# Designing a minibinder against a DUF4287 protein from Phycisphaerae

A tryptophan on one of the target's helices is the landmark of this site, which spreads over neighbouring loops and across a run of strands. The target is a DUF4287 domain-containing protein from Phycisphaerae, and the binder is a helical chain of 69 residues. All structures and binding effects described here are computed, and none has been measured.

Target sequence: MPQVKSRSESRISDAAVVRATGWTWDHWFRLLDARCATALTHREIVELVAEMTPRTSGWWQQMITVQYEQARGLRAPHERPDGFEISASKTVRVPVDRLYRAWSRRQTRDAWLPEPALDVRKAKKERSMRIAWPDGRTNVDVHFYATGDEKSRVSVQHGRLDDAEEAEACKRYWRERLASLKERLEG

Starting binder: MSELQEKLMERVLRLMSERGGFPDSMVEFAVEYFKNYEDYPEEVWEKLAKLDDDELLDWMSEEYRYFMR

Backbone model:
Amino acid sequence: MPQVKSRSESRISDAAVVRATGWTWDHWFRLLDARCATALTHREIVELVAEMTPRTSGWWQQMITVQYEQARGLRAPHERPDGFEISASKTVRVPVDRLYRAWSRRQTRDAWLPEPALDVRKAKKERSMRIAWPDGRTNVDVHFYATGDEKSRVSVQHGRLDDAEEAEACKRYWRERLASLKERLEG
Amino acid sequence: MSELQEKLMERVLRLMSERGGFPDSMVEFAVEYFKNYEDYPEEVWEKLAKLDDDELLDWMSEEYRYFMR
């Protein structure tokens, strides 16, 4: 049985969107269809929604757009316009400079990340790294945050993944690698 | 909003405050998310509540990045 595109158990209720905008989902979708919104880009749909309900928050304007795109098959659940993306993070009991060095210095990185070389396209010391992944296709954005004198957090976004199966494998990979990183830094 | 959902929202907001790296826009997104997804089946909230703290924040980050693009 094919997946129903218009609704999952996680969809925002008619009651919520009526409270925020005065219109049900069906009403919104009919208005957008009447404007031929299936032929528009995501940004153009957001702008159209903003014109129709300028007093609602940007959150609602984005949400109406995304719900419409899903209902009309323009976007699969959890699929971003440029592919799939996963997030993986880890909080460790070390200062952010130690956490950053575990990524920036090859010798310490080799202990937990078994990638022979990383193509780091941009880096801001103790703040971020942008990596073109060795597969030649995907990219990784890494961010570092101090949360205390002896506590910090690293966040990984791995994007341009082809499908949900690859995304799940990628998420598992990073979770395992970050767990190894935490053990090594805190050990 | 159910008791489980409220507790989960409070946990997410507390973690965001404690961990850093969560701009005001993401915090506002999280509040609106919990407020407006009140019809989620209880089983969804139960699964999310079983996540460890980093996993839970990863889930919210994925939702934010999915919707705000």
């Amino acid at each position: 049985m094919p997946q129903v595109k218009s609704r999952s158990e996680s969809r925002i209720s008619d009651a919520a969107v009526v409270r925020a905008t005065g219109w049900t989902w069906d009403h919104w979708f009919r208005l957008l269809d009447a404007r031929c919104a299936t032929a528009l880009t995501h940004r153009e749909i957001v702008e159209l929604v903003a014109e129709m309900t300028p007093r609602t928050s940007g959150w609602w304007q984005q949400m109406i757009t995304v719900q419409y795109e899903q209902a009309r098959g323009l976007r699969a659940p959890h699929e971003r316009p440029d592919g799939f993306e996963i997030s993986a993070s880890k909080t460790v009991r070390v200062p952010v400079d130690r956490l950053y060095r575990a990524w920036s210095r090859r010798q310490t990185r080799d202990a937990w990340l078994p990638e022979p070389a990383l193509d780091v396209r941009k880096a801001k010391k103790e703040r971020s790294m942008r990596i073109a992944w060795p597969d030649g296709r995907t990219n990784v954005d890494v961010h570092f945050y101090a949360t205390g004198d002896e506590k910090s957090r690293v966040s990984v976004q791995h994007g341009r993944l082809d499908d949900a199966e690859e995304a799940e494998a990628c998420k598992r990979y990073w979770r395992e690698r970050l767990a190894s990183l935490k053990e090594r830094l805190e050990g | 909003m159910s008791e489980l959902q409220e507790k989960l929202m409070e946990r997410v907001l507390r973690l965001m405050s404690e961990r850093g790296g969560f701009p005001d826009s993401m915090v506002e997104f999280a509040v609106e998310y919990f407020k407006n997804y009140e019809d989620y089946p209880e089983e969804v909230w139960e699964k999310l509540a079983k996540l460890d703290d980093d996993e839970l924040l990863d889930w919210m980050s994925e939702e934010y990045r999915y919707f705000m693009r």

At the outset, the binder's second helix leans on that tryptophan, W59, and the following loop meets target residues 9 to 13. The fourth helix lays acidic side chains along the target's 85–91 strand and ends with aromatic ones near target V66. Each candidate is compared with the working design, the best one so far.

## F67Y

With F67Y, the modelled interface deteriorates. Either ring rests against target M63 and V66, a greasy patch with little obvious use for a hydroxyl. Binder R19 and D39 also lose contacts some way off, so the cause is hard to place. F67 stays.

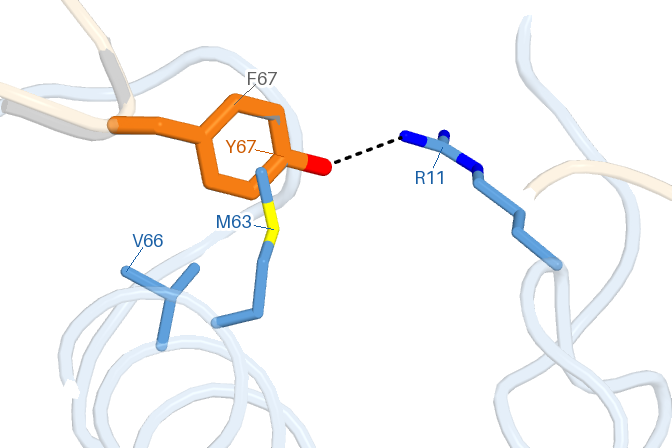
F67Y beside target R11, M63 and V66, with the old side chain gray, the new one orange and target residues blue. Throughout, dashed lines are the polar contacts of just the one model drawn; the text counts only contacts that most of the models share.

## E18Y and D54R

Pairing E18Y with D54R makes the modelled interface deteriorate sharply, leaving no reliable pose. Binder E18 only grazes target T147, whereas D54 sits against S89 and K90 and hydrogen-bonds to the backbone and side chain of T91. A long, positive arginine seems a poor substitute there, but the swaps come together and neither can be blamed alone.

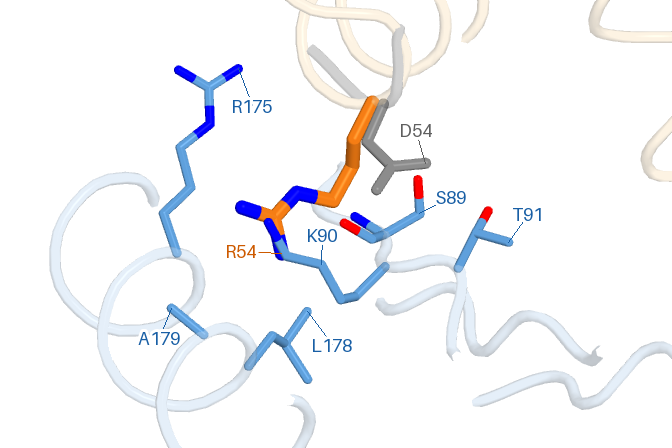
D54R, with the variant laid onto the earlier pose, near target S89, K90, T91 and R175.

## N36I and L57M

The next candidate carries N36I and L57M, and the modelled interface deteriorates so far that the binder cannot be placed with confidence. Binder N36 lies against target W59 and W60, where a branched isoleucine may fit badly. L57 has no lasting target contact, so methionine could instead disturb the binder's own packing. Both swaps are dropped.

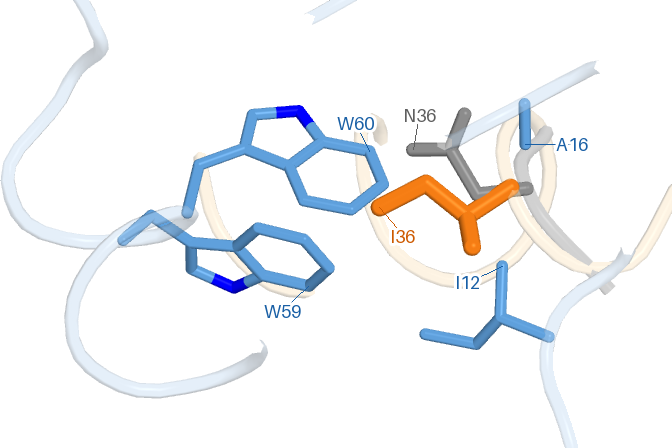
N36I near target I12, A16, W59 and W60.

## Y66Q

Y66Q brings a large deterioration of the modelled interface, and no dependable pose remains. The binder's tyrosine nestles between target V66 and the loop from R75 to E79, while hydrogen-bonding to Q70. Glutamine can also form hydrogen bonds, but it probably cannot fill the space of the broad, flat ring.

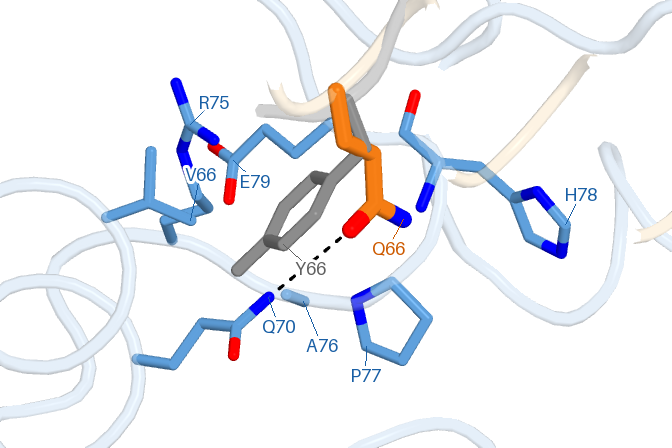
Y66Q among target V66, Q70, R75, P77, H78 and E79.

## E38D

Under E38D, the modelled interface improves. The binder's glutamate forms a salt bridge with the target's R19. Aspartate gives that up, but hydrogen-bonds to the backbone and side chain of target S13 and pairs its own backbone with that of R11. Binder D39 also gains a backbone bond to R11 while losing its bond to S13, and Y37 reaches W59. The shorter side chain seems to let the loops draw together, and D38 enters the working design.

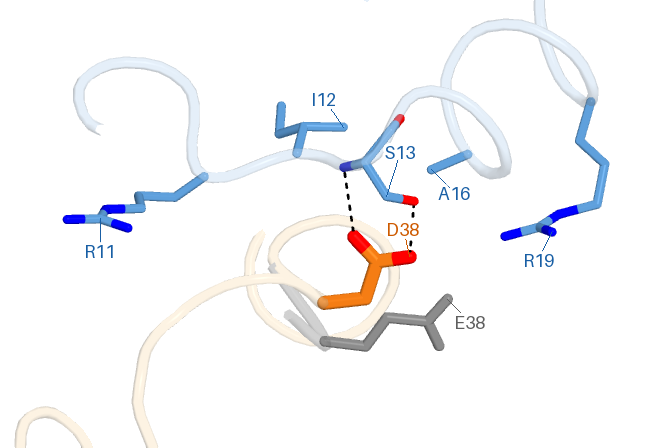
E38D with target R11, I12, S13, A16 and R19.

## F67Y with D38 in place

On this background, F67Y leaves the modelled interface essentially unchanged. The ring still meets target M63 and V66, and neighbouring binder Y66 picks up a hydrogen bond to the backbone of target A76. That yields no clear benefit, so phenylalanine remains.

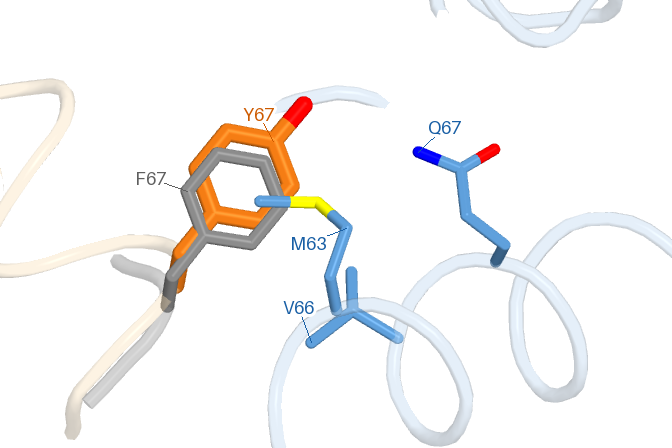
F67Y next to target M63, V66 and Q67.

## D54V

The modelled interface deteriorates with D54V. Valine cannot reproduce the aspartate's hydrogen bonds to target T91 and keeps no stable hold on the target. Binder E55 also loses touch with target R175, and D58 with S87 and A88. The aspartate appears to pin this end of the helix to the strand, and it is retained.

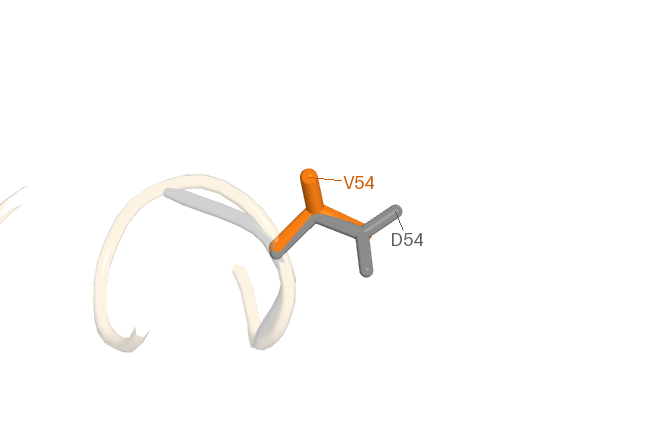
D54V, with the old binder laid onto the new pose and no target residue close enough to draw.

## R65S

After R65S, the modelled interface deteriorates severely. The binder's arginine forms a salt bridge with target E85 and a hydrogen bond with Q157, and its backbone bonds to R80. Serine only brushes this area and the pose shifts, with E55 and D58 losing contacts further along the helix. A new salt bridge from binder D54 to target K151 does not compensate. The arginine's reach and charge both seem useful, despite the like charge of R80 nearby.

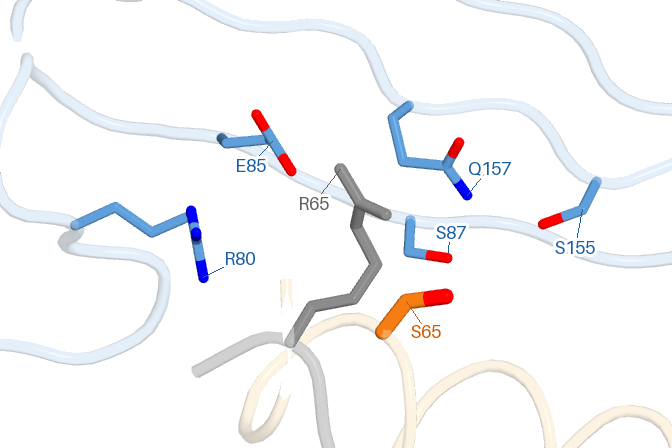
R65S among target R80, E85, S87, S155 and Q157.

## Y37M and D39E

Together, Y37M and D39E improve the modelled interface. Methionine preserves the tyrosine's contacts with target R11, I12 and M63 but lets go of W59. Glutamate does what aspartate did, bonding backbone to backbone with R11 and resting on R11 and S13. A flexible methionine may settle more easily between I12 and M63, though the contacts neither explain the gain nor show which swap earns it. Both are carried forward.

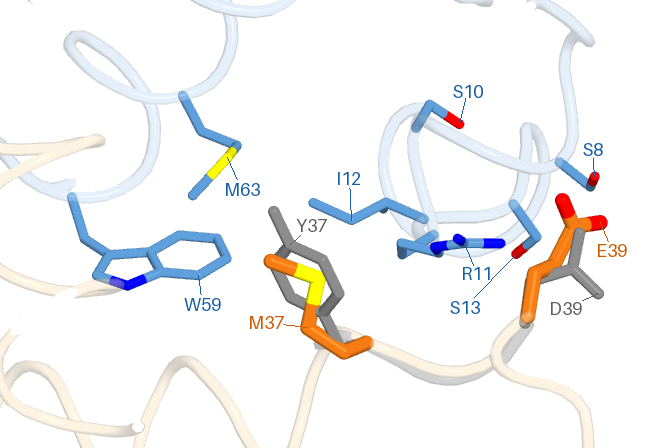
Y37M and D39E with target R11, I12, S13, W59 and M63.

## D58E and R69Y

For D58E with R69Y, the modelled interface deteriorates drastically, and the binder finds no trustworthy pose. Binder D58 fits along target S87 to S89, hydrogen-bonding to the backbone and side chain of S89, while the terminal R69 hardly reaches target R80. An extra methylene at 58 could push the carboxylate out of register, but the tyrosine may contribute too. Neither swap is kept.

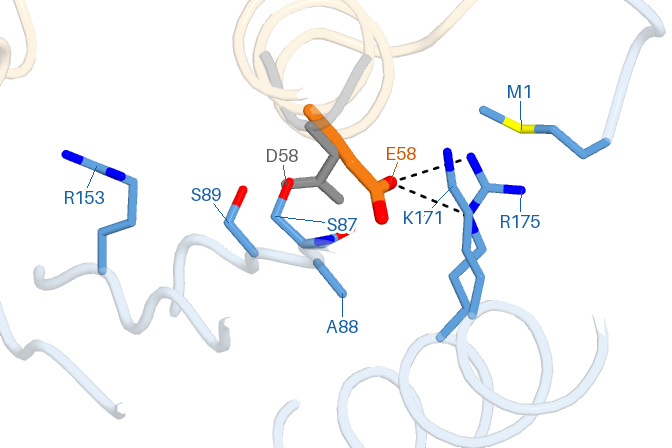
D58E near target S87, A88, S89, K171 and R175.

## G20P

G20P improves the modelled interface. The binder's glycine offers only a backbone hydrogen bond to target R153, whereas proline sets its ring against Y145 and T147. It plausibly adds nonpolar contact and stiffens the loop as well. Binder R19 comes away from target T91 and K151 and nears R153, while E39 gains a salt bridge with target R7. The working design takes P20.

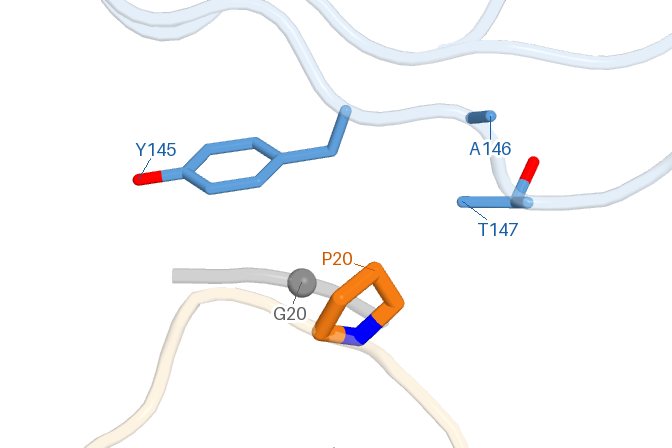
G20P beside target Y145, A146 and T147.

## E63L

The modelled interface holds level with E63L. The binder's glutamate hydrogen-bonds to target H78, and leucine makes no persistent contact. Elsewhere, binder Y33 comes to touch W59. Either the H78 bond is worth little or small adjustments offset its loss, and E63 stays.

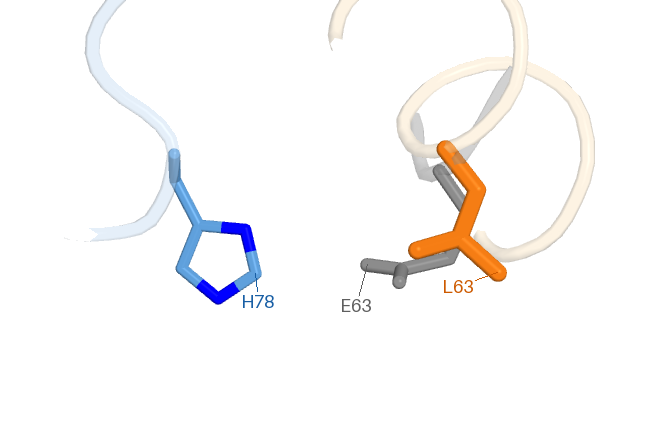
E63L near target H78.

## F67Y with P20 in place

This time F67Y makes the modelled interface deteriorate. Tyrosine has the same target partners as phenylalanine, M63 and V66, and nothing else visibly changes. The contacts do not account for the drop, and the swap is set aside.

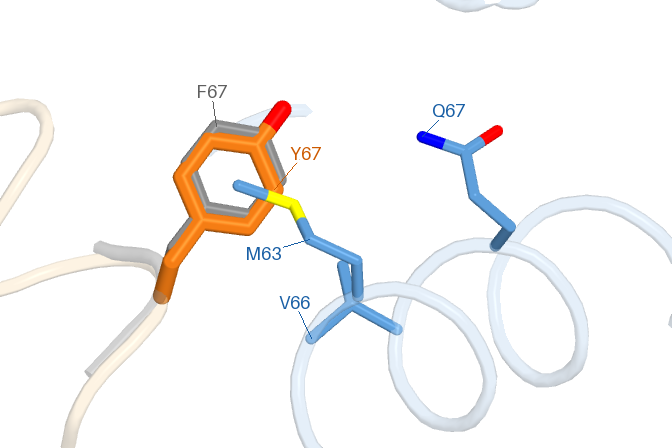
F67Y against target M63, V66 and Q67.

## R69P

When R69P is introduced, the modelled interface improves. The binder's terminal arginine merely skims target R80, another positive residue. Proline instead tucks against target H42 and P81. A compact ring probably suits this spot better than a long, mobile cation, and P69 joins the working design.

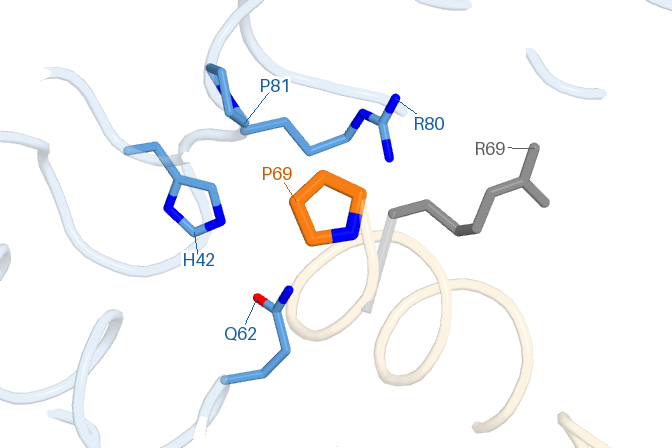
R69P with target H42, Q62, R80 and P81.

## F29M

The F29M candidate shows a deterioration of the modelled interface. Both binder side chains lie against target W59, so the partner is unchanged. The likely difference is the quality of the contact, since a rigid aromatic ring can complement an indole better than a flexible thioether does. F29 is kept.

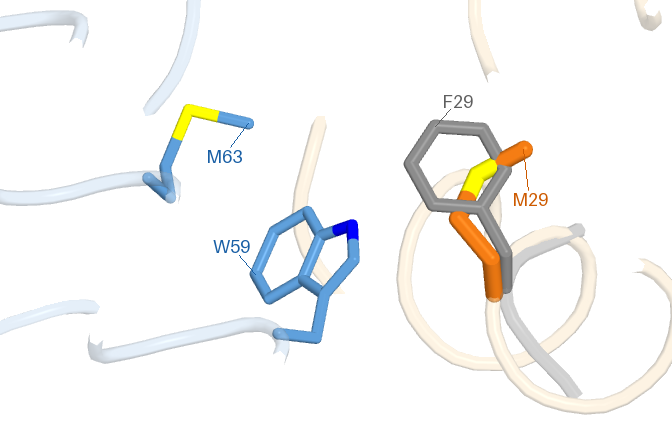
F29M near target W59 and M63.

## F67Y with P69 in place

Here F67Y makes no appreciable difference to the modelled interface. Once more the ring touches target M63 and V66, and the hydroxyl finds no hydrogen-bonding partner on the target. Phenylalanine stays.

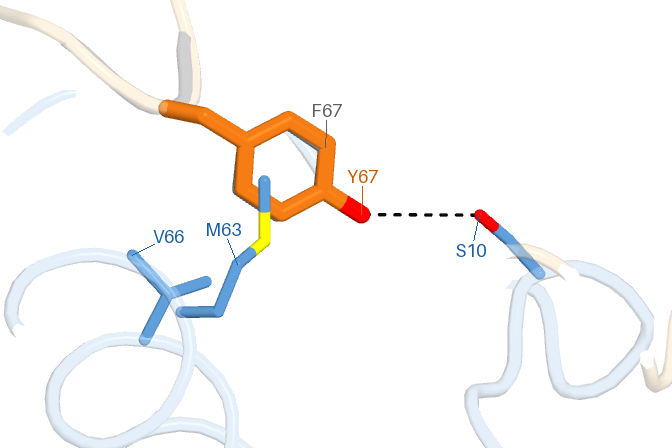
F67Y with target S10, M63 and V66.

## The resulting design

The best design carries G20P, Y37M, E38D, D39E and R69P. Its modelled interface is greatly improved over the start, and its pose is predicted with confidence.

Final binder: MSELQEKLMERVLRLMSERPGFPDSMVEFAVEYFKNMDEYPEEVWEKLAKLDDDELLDWMSEEYRYFMP

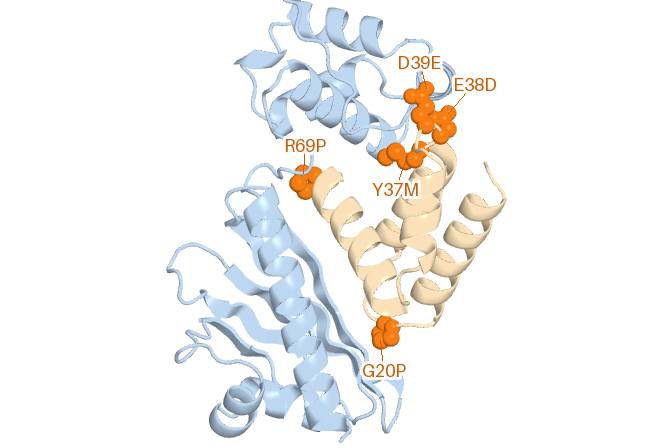
The whole final complex, with the target pale blue, the binder pale orange and side chains that differ from the start as orange spheres.

## What this target wants

The predictions favor a binder helix that offers polar groups to the target's 85–91 strand. Aspartate at binder 54 bonds to T91, aspartate at 58 to S89, and arginine at 65 reaches E85. Glutamate at 62, never varied, bonds to the S87 backbone and pairs with K171. Aromatic rings are favored at binder 66, between target V66 and the H78 loop, at 67, against M63 and V66, and at 29, against W59.

In the binder's loops, the models prefer a short acid at 38 for target S13, with methionine at 37 and glutamate at 39 supported only as a pair. Proline suits both position 20, against Y145 and T147, and position 69, against H42 and P81.

The predictions argue against giving up the ring at binder 66 or 29, shortening R65, or making position 54 hydrophobic. Tyrosine at 67 is neutral at best, while position 63 tolerates leucine without gain. The combinations E18Y with D54R, N36I with L57M, and D58E with R69Y are also best avoided, although no single swap among them is shown to be responsible.